A binder for this HTH cro/C1-type domain-containing protein from Oscillospiraceae faces a mixed chemical problem. The site is mostly helical, with aromatic and aliphatic side chains to be covered and charged and polar groups beside them that need either water or a partner.

The target sequence is: MDIQDRIKYIRERLGLSQSEFGEKLMLERSTISLIERKHRNVTDRTIKDICREFNVSYLWLTEGEGDPFLSDESDTTAMFDRIMAGSNETAKALFKSLSKLNDSEWEVIYKIISDVSKTLEQKK

The starting design, a three-helix minibinder of 77 residues, is: SRERMLFMKAAMGGVEVADLQKKSKDKKDQEKLKAVAKAALDLIVAIAENDKKKIKVAEKNFKKAFKENEKLIEKYQ

Here is the predicted structure of the unmutated complex.
């Protein structure tokens, strides 16, 4: 299993299309396709971006050692895996929808939640 | 990013626990499941506010609440 196989594993584990995965990394779908087909080398910048954006272990991605996701996530990784394997379609759909958001959409989500929270605190 | 992944996990966990609460007829169990959902909500709010100290506390509380109620959660799944 080489680095391109592990990148495909991460994308599939997150339930993302090549286009969706590329958008998170500011790469085109065609670039993701070439990487996964082993027609293109993975740059160090792309490796670091994957690790940062998806909380992937650098050692696992580059060398295949340890867990794919960072160890501080172990308690929540078991929860994530159990829900993704289960029948709660609402929870799975929510995760998939959030994972597709771009940076601007995340900013809107954060602003809405923050504004609501501040409004409710002031009404005490 | 780590905070976005944590947000998504808290949101997903909160929805799961809220659905499990509806299945429960035991009021003590319902109160425990509500506390887990509240911890998930607090983490979501802390992340949205970009308050790093609140995030650290809320993350610890969420992980503790989930771990302490793991068997209760499994009971209703």
């Amino acid at each position: 299993m080489d680095i391109q196989d592990r990148i495909k594993y991460i994308r599939e584990r997150l339930g993302l299309s090549q286009s969706e995965f590329g958008e998170k990394l500011m790469l085109e779908r065609s670039t993701i396709s070439l990487i996964e087909r082993k027609h293109r080398n993975v740059t160090d910048r792309t490796i670091k971006d994957i690790c940062r954006e998806f909380n992937v272990s650098y050692l696992w991605l580059t060398e295949g050692e340890g867990d794919p996701f960072l160890s501080d996530e172990s308690d929540t990784t078991a929860m994530f895996d159990r829900i993704m394997a289960g029948s709660n379609e609402t929870a799975k759909a929510l995760f998939k929808s959030l994972s597709k958001l771009n940076d601007s959409e995340w900013e809107v989500i954060y602003k809405i939640i923050s504004d609501v929270s501040k409004t409710l605190e002031q009404k005490k | 990013s780590r905070e976005r992944m944590l947000f998504m996990k808290a949101a997903m966990g909160g929805v799961e626990v809220a659905d499990l609460q509806k299945k429960s007829k035991d009021k003590k169990d319902q109160e425990k499941l509500k506390a887990v959902a509240k911890a998930a909500l607090d983490l979501i709010v802390a992340i949205a506010e970009n308050d790093k100290k609140k995030i650290k506390v809320a993350e610890k509380n969420f992980k503790k609440a989930f771990k302490e109620n793991e068997k209760l959660i499994e009971k209703y799944q």

Every structure and every effect on binding described here comes from computation, not measurement. Each design is made by editing the template, meaning the best binder so far.

Binder Lys9, in the first helix, hydrogen-bonds to target Thr76. Does K9L render the binder less effective? No, it is predicted to be far more effective, and this design becomes the template. Leu9 lies against target Thr76, Met79 and Phe80, a largely nonpolar patch that probably suits leucine better than a charged amine.

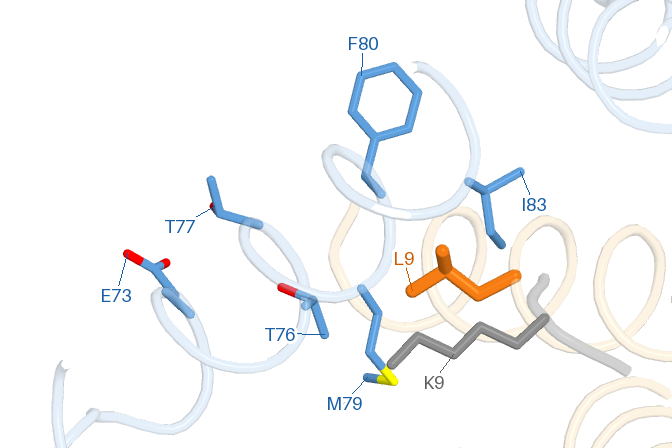
K9L is shown with the old side chain gray, the new one orange and target residues, including Thr76, Met79 and Phe80, blue. Here and below, any dashes link polar atoms that lie close in one sampled model; the description keeps to bonds found in a majority of the models.

Binder Ala48, in the second helix, rests against target Tyr110 and Ile113. Does A48L do anything to binding at all? Yes, it greatly weakens predicted binding, so alanine stays. No reliable complex emerges, leaving only the inference that this spot lacks room for leucine.

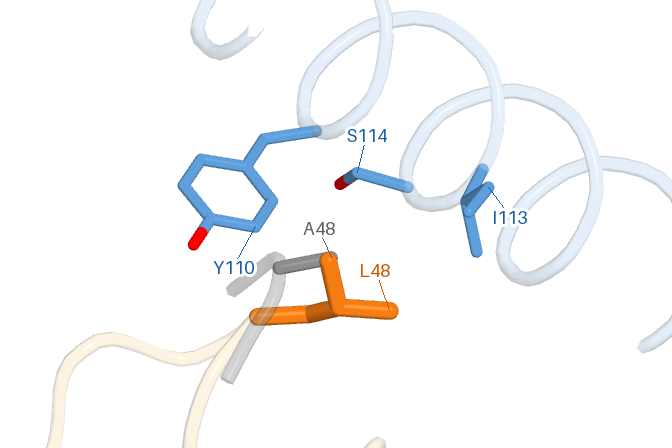
A48L is shown with target Tyr110, Ile113 and Ser114.

Binder Met5, early in the first helix, contacts target Phe95. Does M5P leave binding intact? Yes, and it improves it in the prediction, giving a new template. Pro5 meets target Leu14 instead, while binder Met12 gains target Phe80 and Met84. Proline is often tolerated near the start of a helix, and here it may help the helix seat differently.

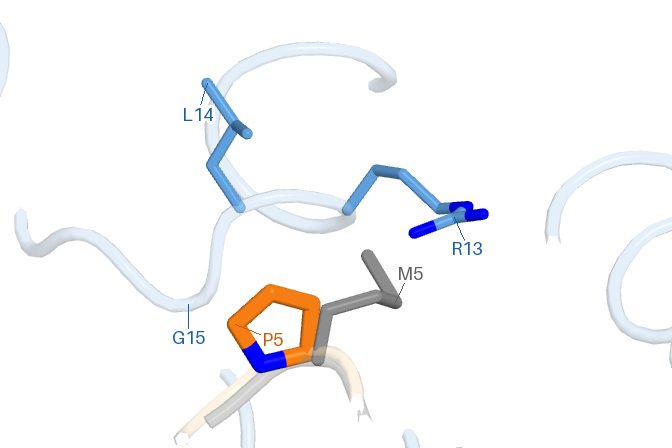
M5P is shown near target Arg13, Leu14 and Gly15, with the old binder laid onto the new pose.

Binder Pro5 now touches target Leu14. Does P5L make the binder less effective? Yes, far less by prediction, and proline is kept. Leu5 reaches target Leu59 instead. Since methionine also trails proline, a compact, rigid residue may fit better than a longer, flexible one.

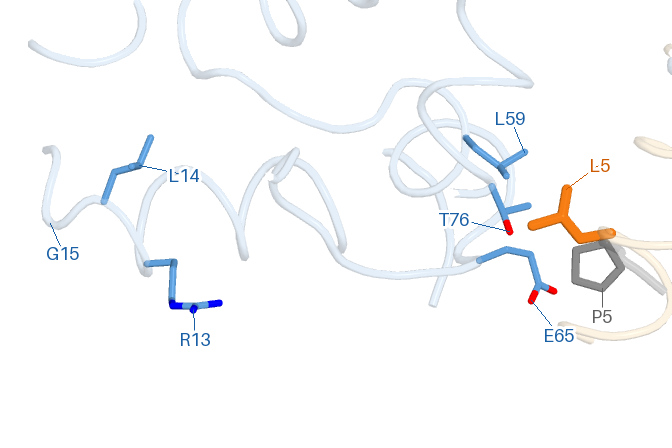
P5L is shown with target Leu14, Gly15 and Leu59.

Binder Gln77, at the chain's end, only grazes target Arg82 and Ser87. Does Q77W affect binding at all? Yes, modelled binding weakens sharply, and the edit is dropped. Trp77 lies against target Arg82 and Ile83, but the binder's first helix loses contact with target Ser99 and Met84. Accommodating the large ring may disturb packing elsewhere.

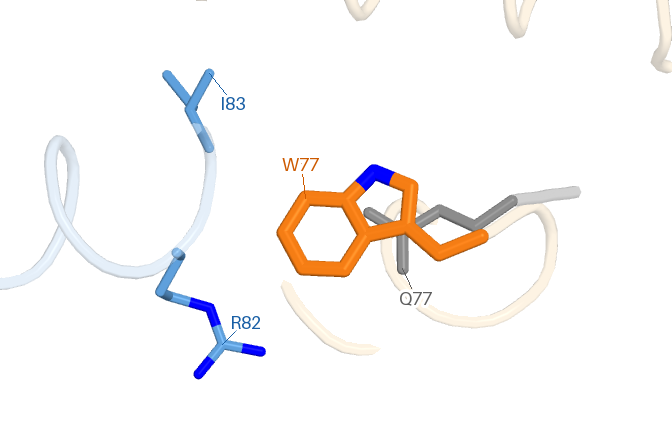
Q77W is shown with target Arg82 and Ile83.

Binder Phe7, in the first helix, nestles among target Leu98, Trp106, Tyr110 and Ile113. Does F7L leave binding intact? No, it severely impairs predicted binding, so phenylalanine stays. Leu7 keeps the two aromatic partners but loses Leu98 and Ile113, suggesting that it is too small to span this hydrophobic pocket.

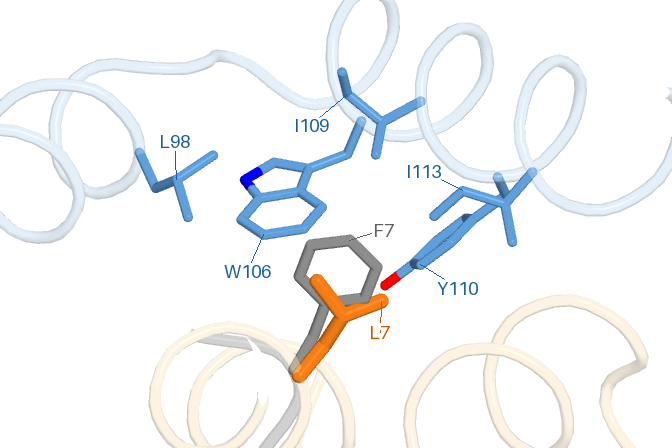
F7L is shown with target Leu98, Trp106, Tyr110 and Ile113.

Binder Arg2 brushes target Glu73, and binder Arg4 lies against target Trp106 while forming a salt bridge with Asp103. Binder Asp19 hydrogen-bonds to target Asn88, and binder Ile44 contacts target Ile113. Does R2K+R4K+D19N+I44V render the binder less effective? Yes, it is computed to be much less effective, and the template stands. Lys4 and Val44 keep their partners, but Lys2 has no lasting contact and Asn19 loses the hydrogen bond. Small losses may add up, though no single edit can be blamed.

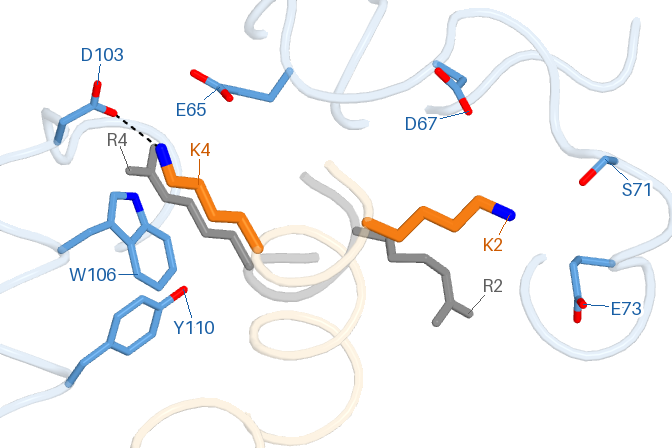
R2K+R4K is shown with target Glu73, Asp103 and Trp106.

Binder Glu16, in the first helix, lightly touches target Arg82, Ile83 and Asn88. Does E16S do anything to binding? Yes, it greatly weakens it in the model, so glutamate remains. Ser16 settles against Asn88, while binder Phe7 and Ala11 lose target Leu98 and Leu94, respectively. Glutamate's length or its attraction to Arg82 may help position the helix.

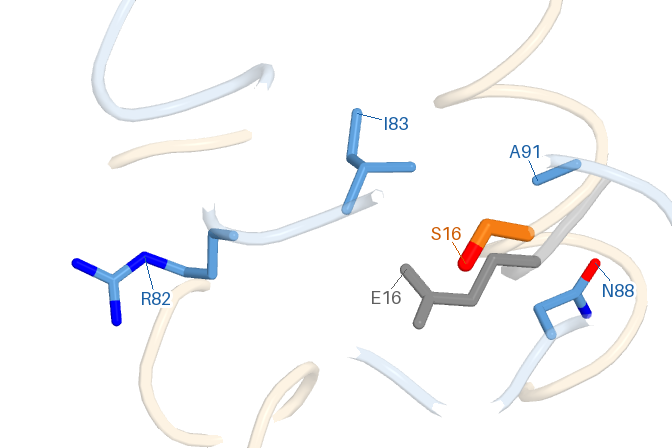
E16S is shown with target Arg82, Ile83 and Asn88.

With binder Glu16 making those same light contacts, does E16Q leave binding intact? No, predicted binding is impaired, though less than with serine, and the template is unchanged. Gln16 also rests on target Asn88. Glutamine preserves length but removes charge, so the two substitutions together suggest that both properties matter.

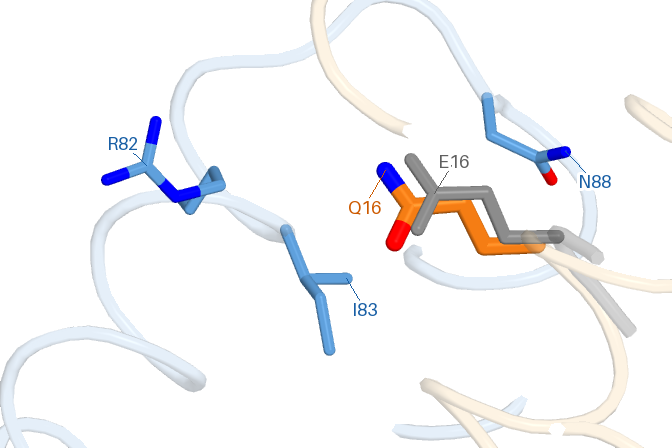
E16Q is shown with target Arg82, Ile83 and Asn88.

Binder Met8, in the first helix, contacts target Phe95, Leu98, Ser99 and Trp106. Does M8Y make the binder less effective? Yes, it is predicted to be far less effective, and the edit is discarded. Tyr8 keeps those partners and adds a hydrogen bond to the backbone of target Gly15, while binder Glu49 loses its packing against target Ser114. The contacts hardly explain so large a drop, though the ring may be too bulky.

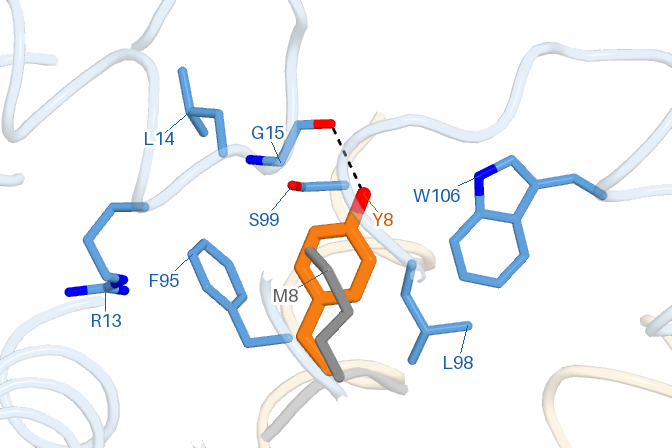
M8Y is shown with target Gly15, Phe95, Leu98 and Trp106.

Binder Gln77 still skims target Arg82 and Ser87. Does Q77K do anything to binding at all? Not really, it is neutral in the prediction, and the template keeps glutamine. Lys77 only brushes Ser87, so this end position seems to accept a flexible polar residue more readily than tryptophan.

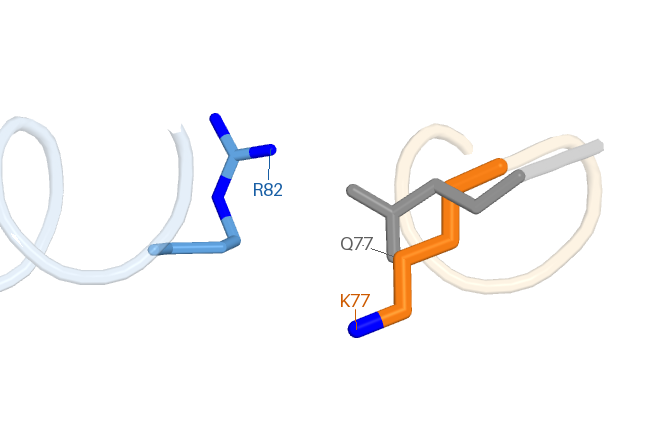
Q77K is shown with target Arg82.

Binder Arg4 engages target Asp103 and Trp106, and binder Met12 sits among target Phe80, Ile83, Met84, Ala91 and Phe95. Binder Asn69 and Tyr76, in the third helix, make no persistent target contact. Does R4M+M12K+N69F+Y76L leave binding intact? No, expected binding falls steeply, and none of the edits is kept. The binder cannot be placed reliably. Putting lysine's charge in a hydrophobic cluster and removing a salt bridge are plausible causes, but neither is tested alone.

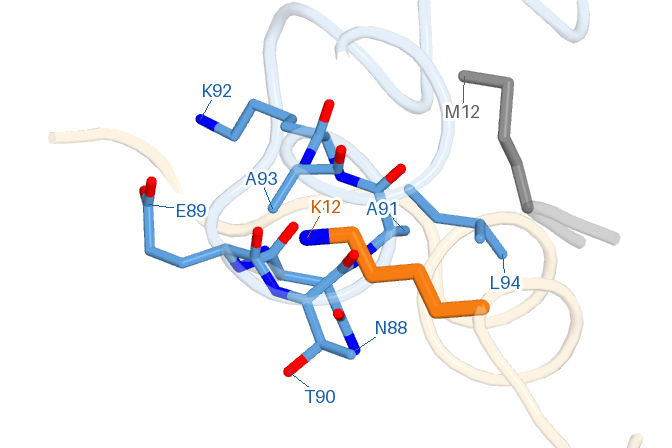
M12K is shown near target Asn88, Ala91 and Leu94, with the variant laid onto the earlier design's pose.

Binder Met8 touches target Phe95, Leu98, Ser99 and Trp106, and binder Ile44 touches target Ile113. Binder Leu41 has no regular target partner, and binder Glu74 grazes target Arg82. Does M8I+L41G+I44V+E74K render the binder less effective? No, it is predicted to be more effective, and all four edits enter the template. Ile8 keeps all but Ser99, Val44 keeps Ile113, and Gly41 stays off the interface. Lys74 lies against Arg82 despite their like charges. Binder Val15 gains target Leu94 and, through its own backbone, a hydrogen bond to target Asn88. The first helix may be better seated, but the credit belongs to the set.

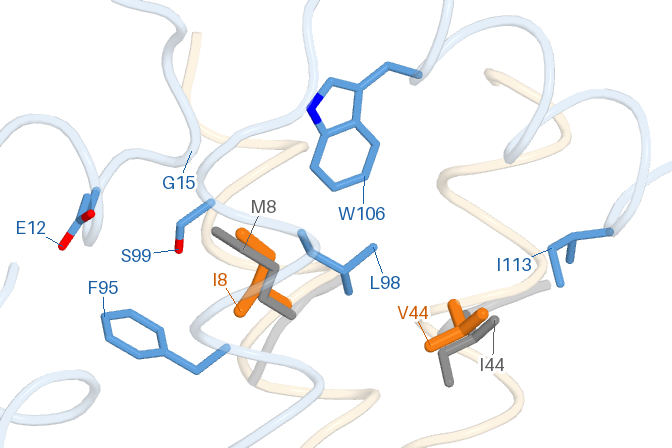
M8I+I44V is shown with target Phe95, Leu98, Trp106 and Ile113.

Binder Gly13, in the first helix, just reaches target Ile83. Does G13A change binding at all? Not really, computed binding is about the same, and glycine stays. Ala13 makes the same glancing contact, so its methyl group appears to bury little extra surface.

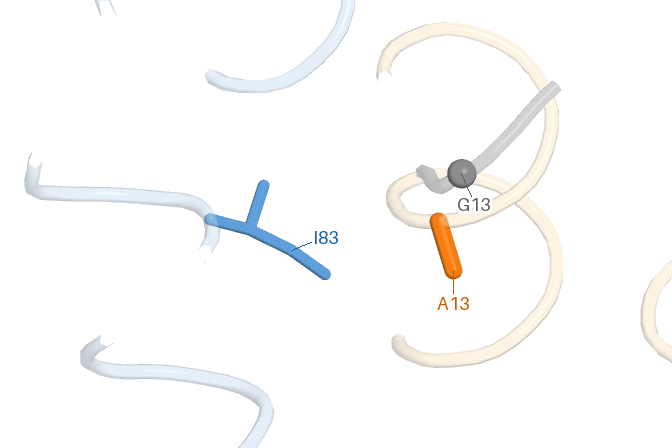
G13A is shown with target Ile83.

Binder Arg4 and Glu70 form salt bridges with target Asp103 and Arg82, respectively. Binder Met12 fills the cluster around target Phe80, and binder Phe66 covers target Met79, Arg82 and Ile83. Does R4N+M12P+F66S+E70Y leave binding intact? No, predicted binding suffers greatly, and the template stands. There is no dependable pose to inspect. A mid-helix proline, lost charge pairs and reduced hydrophobic surface could all contribute.

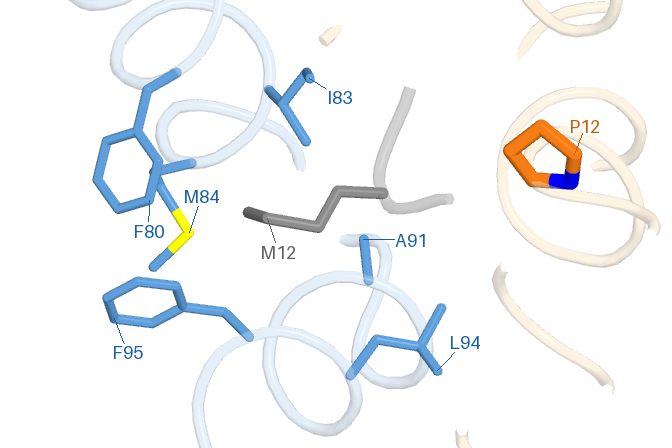
M12P is shown near target Phe80, Ile83, Met84 and Phe95, with the variant laid onto the earlier design's pose.

Binder Phe66, in the third helix, still spans target Met79, Arg82 and Ile83. Does F66L make the binder less effective? Yes, less effective in the model, so phenylalanine is retained. Leu66 contacts target Asp75, Thr76 and Met79, and binder Val15 and Gln77 lose hydrogen bonds to target Asn88 and the Arg82 backbone, respectively. The broader ring probably helps hold the third helix in place.

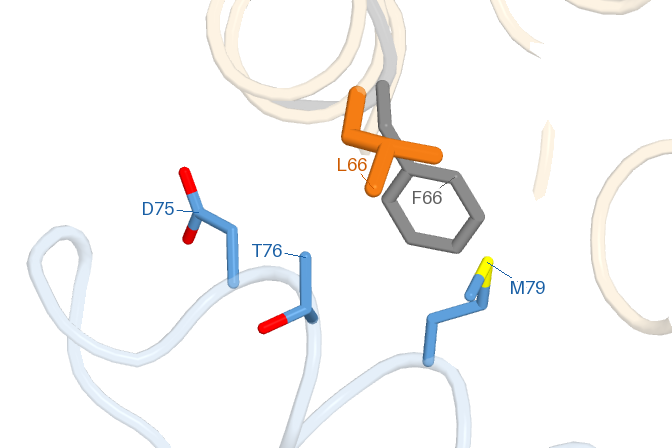
F66L is shown near target Asp75, Thr76 and Met79, with the old binder laid onto the new pose.

Binder Phe7 occupies the pocket around target Trp106, and binder Phe66 covers the patch around target Met79. Binder Ala11 and Lys67 brush target Leu94 and Asp75, respectively. Does F7Y+A11L+F66V+K67E do anything to binding? Yes, it greatly weakens predicted binding, and the set is dropped. No trustworthy complex results, so a buried hydroxyl at binder position 7, crowding at 11 and lost coverage at 66 remain only possibilities.

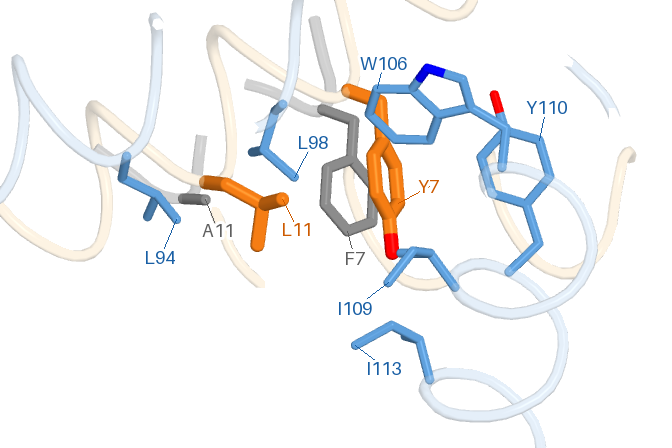
F7Y+A11L is shown with target Leu94, Leu98, Trp106 and Tyr110.

The best design overall carries M5P+M8I+K9L+L41G+I44V+E74K. Its interface is modelled with confidence, and it is predicted to bind far better than the start.

Its sequence is: SRERPLFILAAMGGVEVADLQKKSKDKKDQEKLKAVAKAAGDLVVAIAENDKKKIKVAEKNFKKAFKENEKLIKKYQ

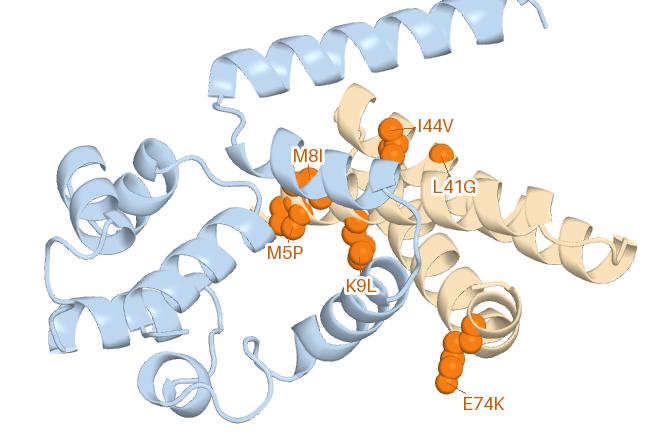
The final complex is shown with the target pale blue, the binder pale orange and side chains that differ from the start as orange spheres.

For this target, the predictions favor a closely fitted hydrophobic face on the binder's first helix. Binder Phe7 supplies a ring between target Leu98 and Ile113, binder Ile8 an aliphatic group beside target Phe95, and binder Leu9 and Met12 nonpolar cover around target Phe80. The other helices contribute a small Ala48 against target Tyr110 and an aromatic Phe66 over target Met79. Around this core, the favored binder has proline at 5, glutamate at 16, a flexible polar residue at 77, and salt bridges from its Arg4 and Glu70 to target Asp103 and Arg82.

The predictions disfavor shrinking the binder's rings at 7 and 66, neutralizing its Glu16, and placing leucine at 5 or 48, tyrosine at 8 or tryptophan at 77. Lysine and proline at binder position 12 also look best avoided, although that evidence comes only from combined edits.